Side-chain swaps in a minibinder against an Amycolatopsis B12-binding domain-containing protein

Target sequence, possibly one domain of the full protein: MLVVEFGKPDPAAVALGRALRDDGMEVVHAGPLDTIEQILRTAEQEDPDAVAVLGERPPPDLEQALDPVRVVPVDAGTTPEKAAERLRGGRSHTAGAPSDRVR

Starting binder, 72 residues: SRRDEFRRAVDRLVDRLVDSGSVAERYRIADQLKALAEKYRDLPADSPSVIDLRQRVNYYYNLVQADPGIKN

In silico complex, binder last:
Amino acid sequence: MLVVEFGKPDPAAVALGRALRDDGMEVVHAGPLDTIEQILRTAEQEDPDAVAVLGERPPPDLEQALDPVRVVPVDAGTTPEKAAERLRGGRSHTAGAPSDRVR
Amino acid sequence: SRRDEFRRAVDRLVDRLVDSGSVAERYRIADQLKALAEKYRDLPADSPSVIDLRQRVNYYYNLVQADPGIKN
Repeated sequence: MLVVEFGKPDPAAVALGRALRDDGMEVVHAGPLDTIEQILRTAEQEDPDAVAVLGERPPPDLEQALDPVRVVPVDAGTTPEKAAERLRGGRSHTAGAPSDRVR
Repeated sequence: SRRDEFRRAVDRLVDRLVDSGSVAERYRIADQLKALAEKYRDLPADSPSVIDLRQRVNYYYNLVQADPGIKN
């Protein structure tokens, strides 16, 4: 799971990452990224099973460029637990997953 | 590659920083991030990946300085 703060810092990213890690996911915090190219470059390097996007709304070009890697927008009003549930829905894994799980 | 080493080390330190429950440990990890950036200072400064990694180090270092309690 790659966590991106798109366009501006979003303090909810830390709480989301903790919730995802509590669920047994491996989390990479990219921090703030300003462009689609930065996100694509980071995703290529990290090879995540999905990308959670906080901050500004990701354009459709990002979802297309990352296919089949799922892009999940997380609004500022979404609780970390609800966001984690949404991210679980798109991931293929088994209960009790270790920190490094192949999809 | 040395760039991949730098990236993986940043990933691990940031993960520990976010997961830490201790202000003292967060300050220590933030200092380790800066030391890590110094260790890899010879990487090409015009590489987009290196620029991104250095900005990432600076972001988390400054995050700890501004809010060492980082919301749990």

The site centres on the target's strand residues Val27, Val28 and His29 and the following loop, Ala30 to Pro32. One flank offers the target's helical Val14, Arg18 and Arg21, and the other its polar Gln38, Arg41, Gln45 and Glu46. The binder meets this surface mainly with its first and third helices and its C-terminal loop.

All structures and binding outcomes here are computed predictions, not measurements. Each trial makes one or two swaps in the reference, meaning the best design so far, and is compared with it. The starting binder is the first reference.

1. Val18Ile and Asn72Leu. The binder's Val18, in helix 1, rests against target Val14 and His29 and forms a backbone hydrogen bond with target Arg18, to which the binder's terminal Asn72 also bonds. The pair is predicted to weaken binding greatly. The binder sits differently, and neither new residue keeps a steady contact. Losing the polar amide at 72 may contribute, but the two effects cannot be separated.

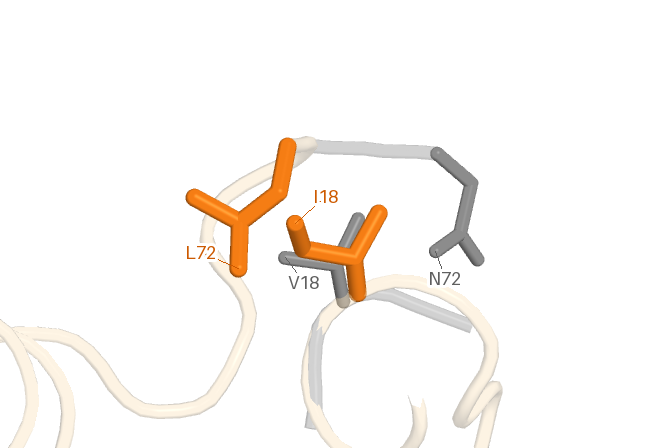
Val18Ile and Asn72Leu, with the old binder laid onto the new pose: old side chains are gray, new ones orange, and target residues, blue elsewhere, are too distant to draw. Each close-up shows one of several predicted models, with close polar atoms joined by dashes; the text goes by what most predictions agree on, which may be fewer bonds.

2. Pro48Asp and Asn72Gln. In binder helix 3, Pro48 lies against target Arg41, while Asn72 bonds to target Arg18. Binding is predicted to weaken sharply, and the binder can no longer be placed reliably. An aspartate near arginine and a slightly longer amide both look reasonable, so simple contact chemistry does not explain this result.

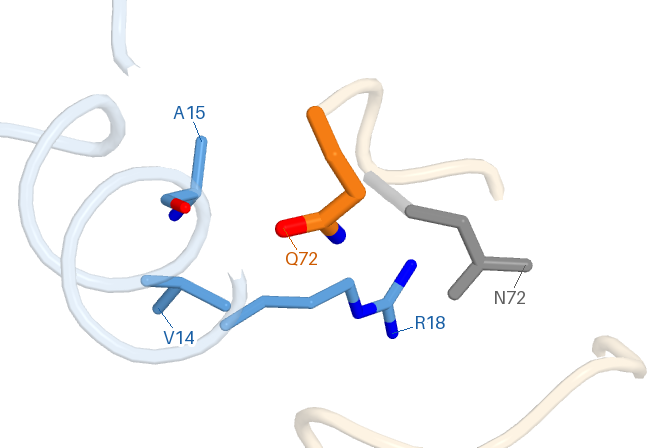
Asn72Gln beside target Val14, Ala15 and Arg18.

3. Asp15Asn. The binder's Asp15, in helix 1, forms a salt bridge with target Arg21. This swap is predicted to strengthen binding, and it enters the reference. Asn15 still touches Arg21 and adds a hydrogen bond to the backbone of target Val27. Binder Arg56 also shifts its hydrogen bond from the backbone of target His29 to that of Ala30, and pairs with target Glu46. The likely advantage is that an amide can donate a hydrogen bond to a strand's backbone, which a carboxylate cannot.

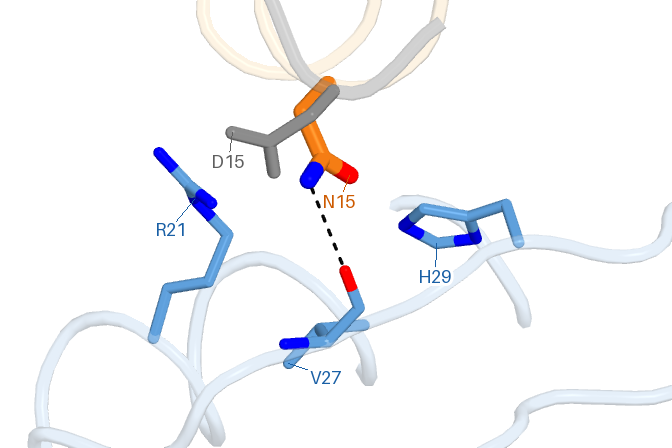
Asp15Asn with target Arg21, Val27 and His29.

4. Arg56Pro and Tyr60Arg. Both sit in binder helix 3, where Arg56 engages target Ala30 and Glu46, and Tyr60 covers target Gly31. Together they are predicted to weaken binding severely. No dependable arrangement of the complex emerges. Proline probably distorts the helix as well as removing the arginine's bonds, though losing the ring at 60 may also matter.

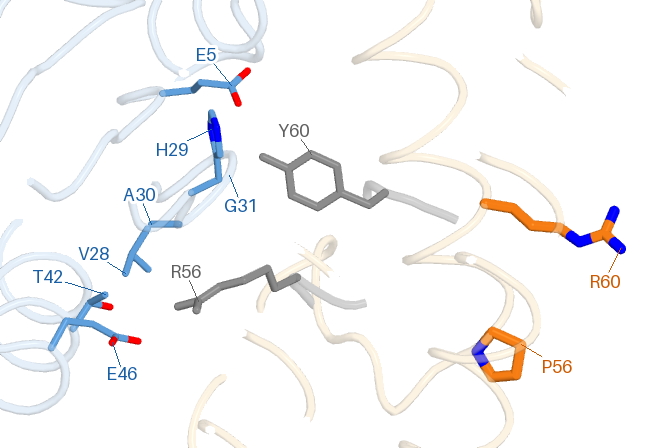
Arg56Pro and Tyr60Arg laid onto the earlier pose, near target Ala30, Gly31 and Glu46.

5. Asp11Lys and Asp52Trp. Binder Asp11, in helix 1, touches target Val28 and lies near the like-charged Glu46. Binder Asp52, in helix 3, hydrogen-bonds to target Gln38 and forms a salt bridge with Arg41. The prediction is much weaker binding. Lys11 pairs with target Glu46, but Trp52 merely leans on the aspartate's former partners, binder Arg56 loses its salt bridge, and binder Pro48 leaves target Arg41. The lost polar bonds plausibly outweigh the new one.

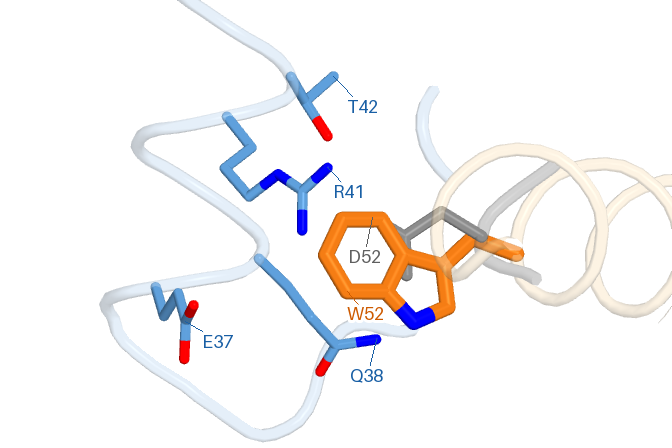
Asp52Trp among target Glu37, Gln38, Arg41 and Thr42.

6. Val14Ser and Val18Asp. Both valines of binder helix 1 press against target His29, and Val18 also meets the target's own Val14. These swaps are predicted to weaken binding greatly, leaving the binder's position uncertain. Putting two short polar groups here probably removes too much nonpolar contact.

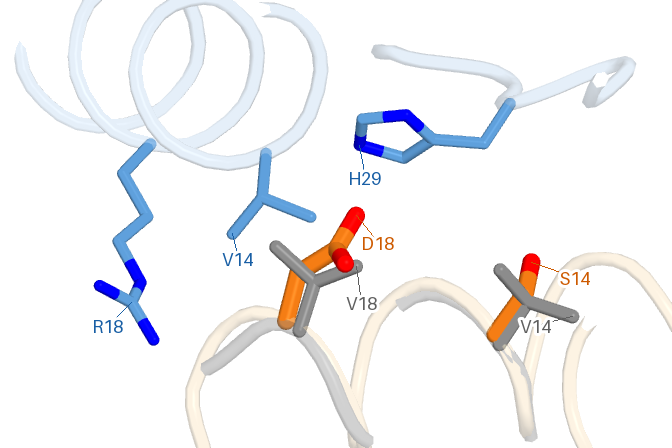
Val14Ser and Val18Asp laid onto the earlier pose, with target Val14, Arg18 and His29.

7. Arg56Ile. The binder's Arg56 bonds to the backbone of target Ala30 and to the side chain of Glu46. This single swap is predicted to weaken binding drastically. No reliable binding mode remains. A short, branched hydrocarbon offers neither arginine's reach nor its charge and hydrogen bonds, which suggests that these anchor the binder.

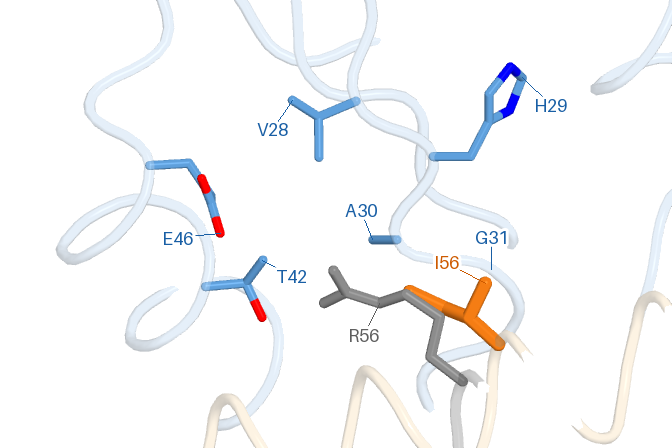
Arg56Ile near target His29, Ala30, Thr42 and Glu46.

8. Asp52Lys and Arg56Met. Binder Asp52 holds target Gln38 and Arg41, and binder Arg56 holds target Ala30 and Glu46. Predicted binding is far weaker, with no trustworthy placement. Lysine would bring a positive charge up to target Arg41, and methionine cannot replace the arginine's polar bonds, so either swap could be responsible.

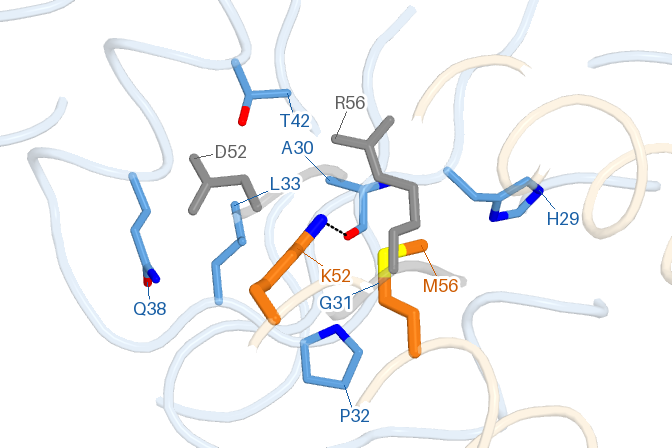
Asp52Lys and Arg56Met with target Ala30, Gln38 and Thr42.

9. Val18Leu and Tyr59Arg. Binder Val18 contacts target Val14 and His29. In binder helix 3, Tyr59 hydrogen-bonds to target Glu5 and lies across Pro9, Gly31 and Pro32. The combination is predicted to weaken binding greatly, and the complex is poorly defined. Arginine may suit this proline-lined patch less than a ring does, though leucine's share is unknown.

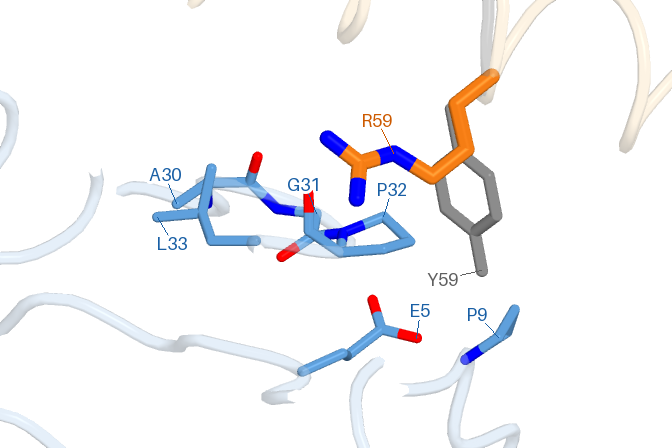
Tyr59Arg laid onto the earlier pose, near target Glu5, Pro9, Gly31 and Pro32.

10. Val18Tyr and Tyr60His. The binder's Val18 sits against target Val14 and His29, and its Tyr60 against target Gly31. The swaps are predicted to weaken binding. Tyr18 keeps both packing partners but loses the backbone bond with target Arg18, while His60 only grazes target His29 and Gly31. Binder Arg56 and Tyr59 lose hydrogen bonds too, suggesting a generally looser fit.

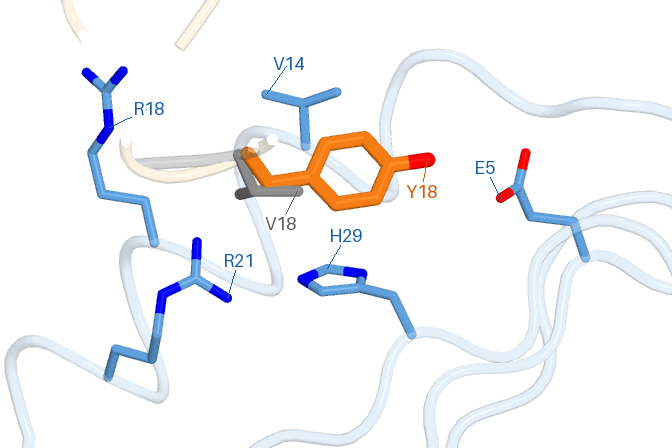
Val18Tyr with target Val14, Arg18, Arg21 and His29.

11. Arg3Phe and Ile70Tyr. In the reference, neither Arg3 in helix 1 nor Ile70 in the terminal loop touches the target steadily. The pair is predicted to strengthen binding, and both swaps are carried forward. Phe3 rests on target Gln45 and Tyr70 on target Val14. The rings appear to extend the interface at both edges, though neither can be credited alone.

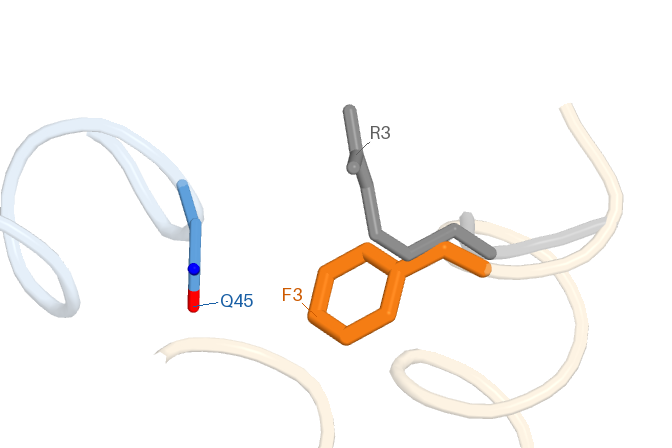
Arg3Phe beside target Gln45.

12. Arg7Gln and Val18Glu. Arg7, in binder helix 1, lies along target Gln45 and forms a salt bridge with Glu46. Binder Val18 touches target Val14, Arg18 and His29. Binding is predicted to weaken steeply, and no convincing docked position is found. Possible causes are the lost salt bridge and a carboxylate placed in a partly nonpolar spot.

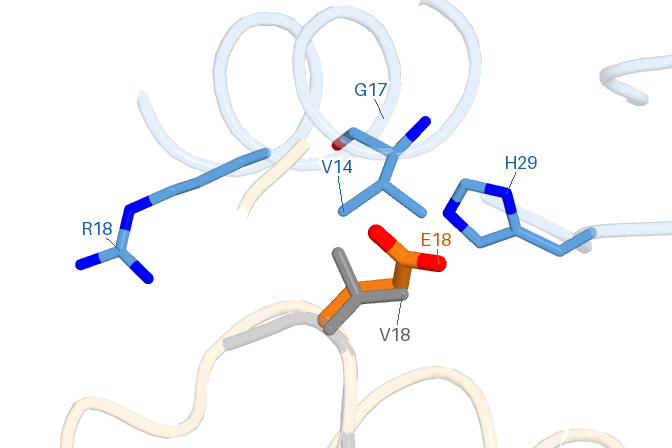
Val18Glu laid onto the earlier pose, with target Val14, Gly17, Arg18 and His29.

13. Asp11Asn and Lys71Phe. Binder Asp11 touches target Val28 close to the negative Glu46, while Lys71, in the binder's terminal loop, has no lasting contact. The swaps are predicted to strengthen binding, and both join the reference. Asn11 keeps the packing and hydrogen-bonds to target Glu46. Phe71 meets target Val14 and makes a backbone hydrogen bond with Arg18, and binder Tyr70 reaches target Pro11. Relieved repulsion, added packing or both apparently outweigh binder Tyr59 losing target Glu5 and Pro9, and binder Arg26 approaching the like-charged target Arg18.

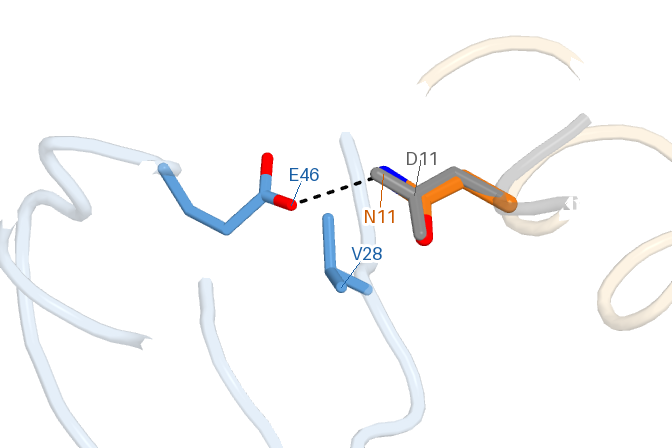
Asp11Asn with target Val28 and Glu46.

14. Ala37Lys and Ser49Asp. Ala37, in binder helix 2, makes no steady contact, and Ser49, in helix 3, hydrogen-bonds to target Gln45. Predicted binding is about the same, so the reference stays. Lys37 finds no partner, while Asp49 keeps the hydrogen bond and adds a salt bridge with target Arg41. Such a bridge may gain little because water already solvates both charges well.

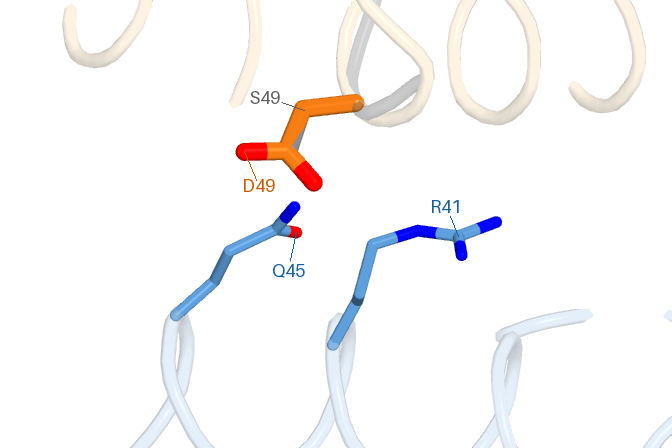
Ser49Asp with target Arg41 and Gln45.

15. Val14Tyr and Phe71Trp. The binder's Val14 touches target His29, and its Phe71 engages target Val14 and Arg18. These swaps are predicted to weaken binding greatly. Trp71 keeps the same contacts, and binder Tyr14 and Tyr60 gain hydrogen bonds to target His29. However, binder Asn15 loses its bond to target Val27, and binder Val18 loses its packing. The added bulk may lift helix 1 from the target.

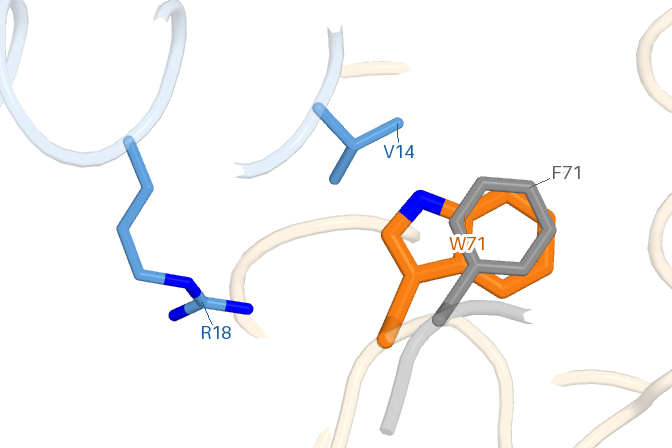
Phe71Trp beside target Val14 and Arg18.

16. Phe3Gln and Ser49Asn. Both binder residues contact target Gln45, Phe3 by packing and Ser49 by a hydrogen bond. The pair leaves predicted binding essentially unchanged and is not kept. Gln3 only brushes that glutamine, Asn49 touches it without bonding, and binder Asp52 loses its bond to target Gln38. This edge seems tolerant, hinting that the ring at 3 is dispensable.

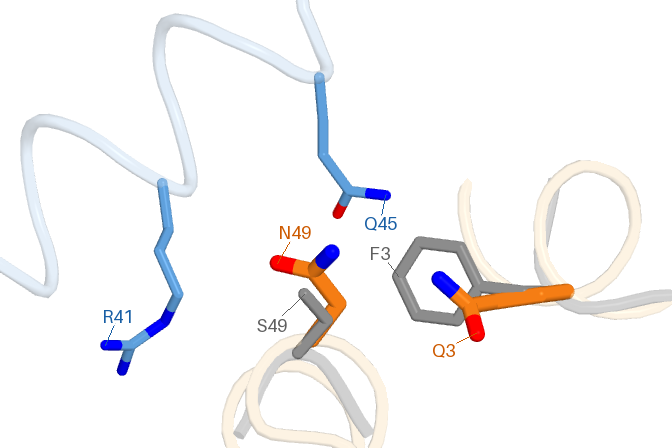
Phe3Gln and Ser49Asn with target Arg41 and Gln45.

17. Asn11His and Val18Gln. Binder Asn11 contacts target Val28 and Glu46, and binder Val18 contacts target Val14, Arg18 and His29. Binding is predicted to hold about level, and the reference stands. His11 preserves the hydrogen bond to target Glu46. Gln18 leaves target Val14 but keeps the backbone bond with Arg18 and hydrogen-bonds to His29. Each seems to cover enough of its predecessor's role.

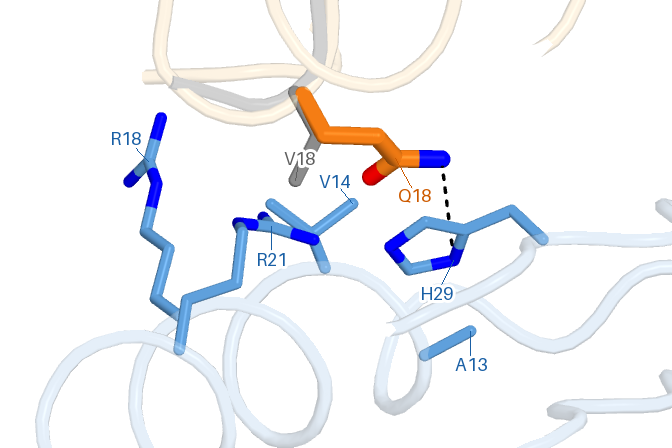
Val18Gln with target Val14, Arg18, Arg21 and His29.

18. Val18Gln alone. The binder's valine again starts against target Val14 and His29, with a backbone bond to Arg18. No appreciable change in binding is predicted, so valine stays. Gln18 retains the backbone bond and touches target His29, while binder Asp19 replaces Asn15 in packing against target Arg21. Position 18 therefore seems not to require a purely nonpolar side chain, perhaps because neutral, flexible glutamine can adapt to the space.

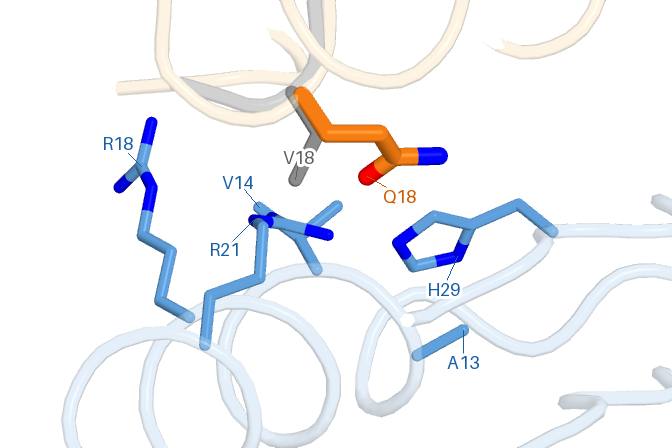
Val18Gln among target Ala13, Val14, Arg18, Arg21 and His29.

The best design is the reference from trial 13, carrying Arg3Phe, Asp11Asn, Asp15Asn, Ile70Tyr and Lys71Phe. It is predicted to bind far more strongly than the start, and its interface is modelled with confidence.

Final sequence: SRFDEFRRAVNRLVNRLVDSGSVAERYRIADQLKALAEKYRDLPADSPSVIDLRQRVNYYYNLVQADPGYFN

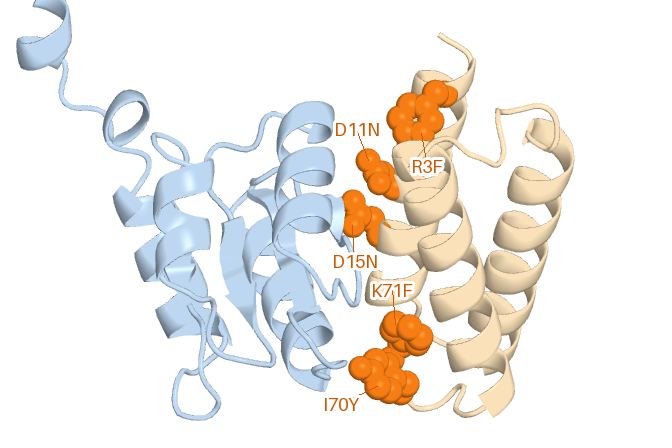
The whole final complex, with the target pale blue, the binder pale orange and side chains that differ from the start as orange spheres.

Against this target, the predictions favor a binder that hydrogen-bonds to the backbone at the centre of the site. Single swaps give the clearest evidence, supporting asparagine over aspartate at binder position 15, facing target Val27, and arginine at 56, reaching target Ala30.

The remaining preferences rest mostly on paired swaps and are less certain. In binder helix 1 they are arginine at 7 and a neutral hydrogen-bond donor at 11, both facing target Glu46, with compact valine at 14 and valine or glutamine at 18 against target His29. In helix 3 they are aspartate at 52, opposite target Arg41, and tyrosines at 59 and 60 over target Gly31 and Pro32. Aromatic rings at binder positions 70 and 71 suit the patch around target Val14, while binder positions 3, 37 and 49 appear tolerant.

The predictions disfavor removing the binder's Arg56, replacing its Asp52 with a bulky or positive residue, putting an acid at 18, or crowding 14 and 18 with large rings. An extra salt bridge or hydrogen bond does not by itself ensure stronger predicted binding, especially when established contacts are lost along the way.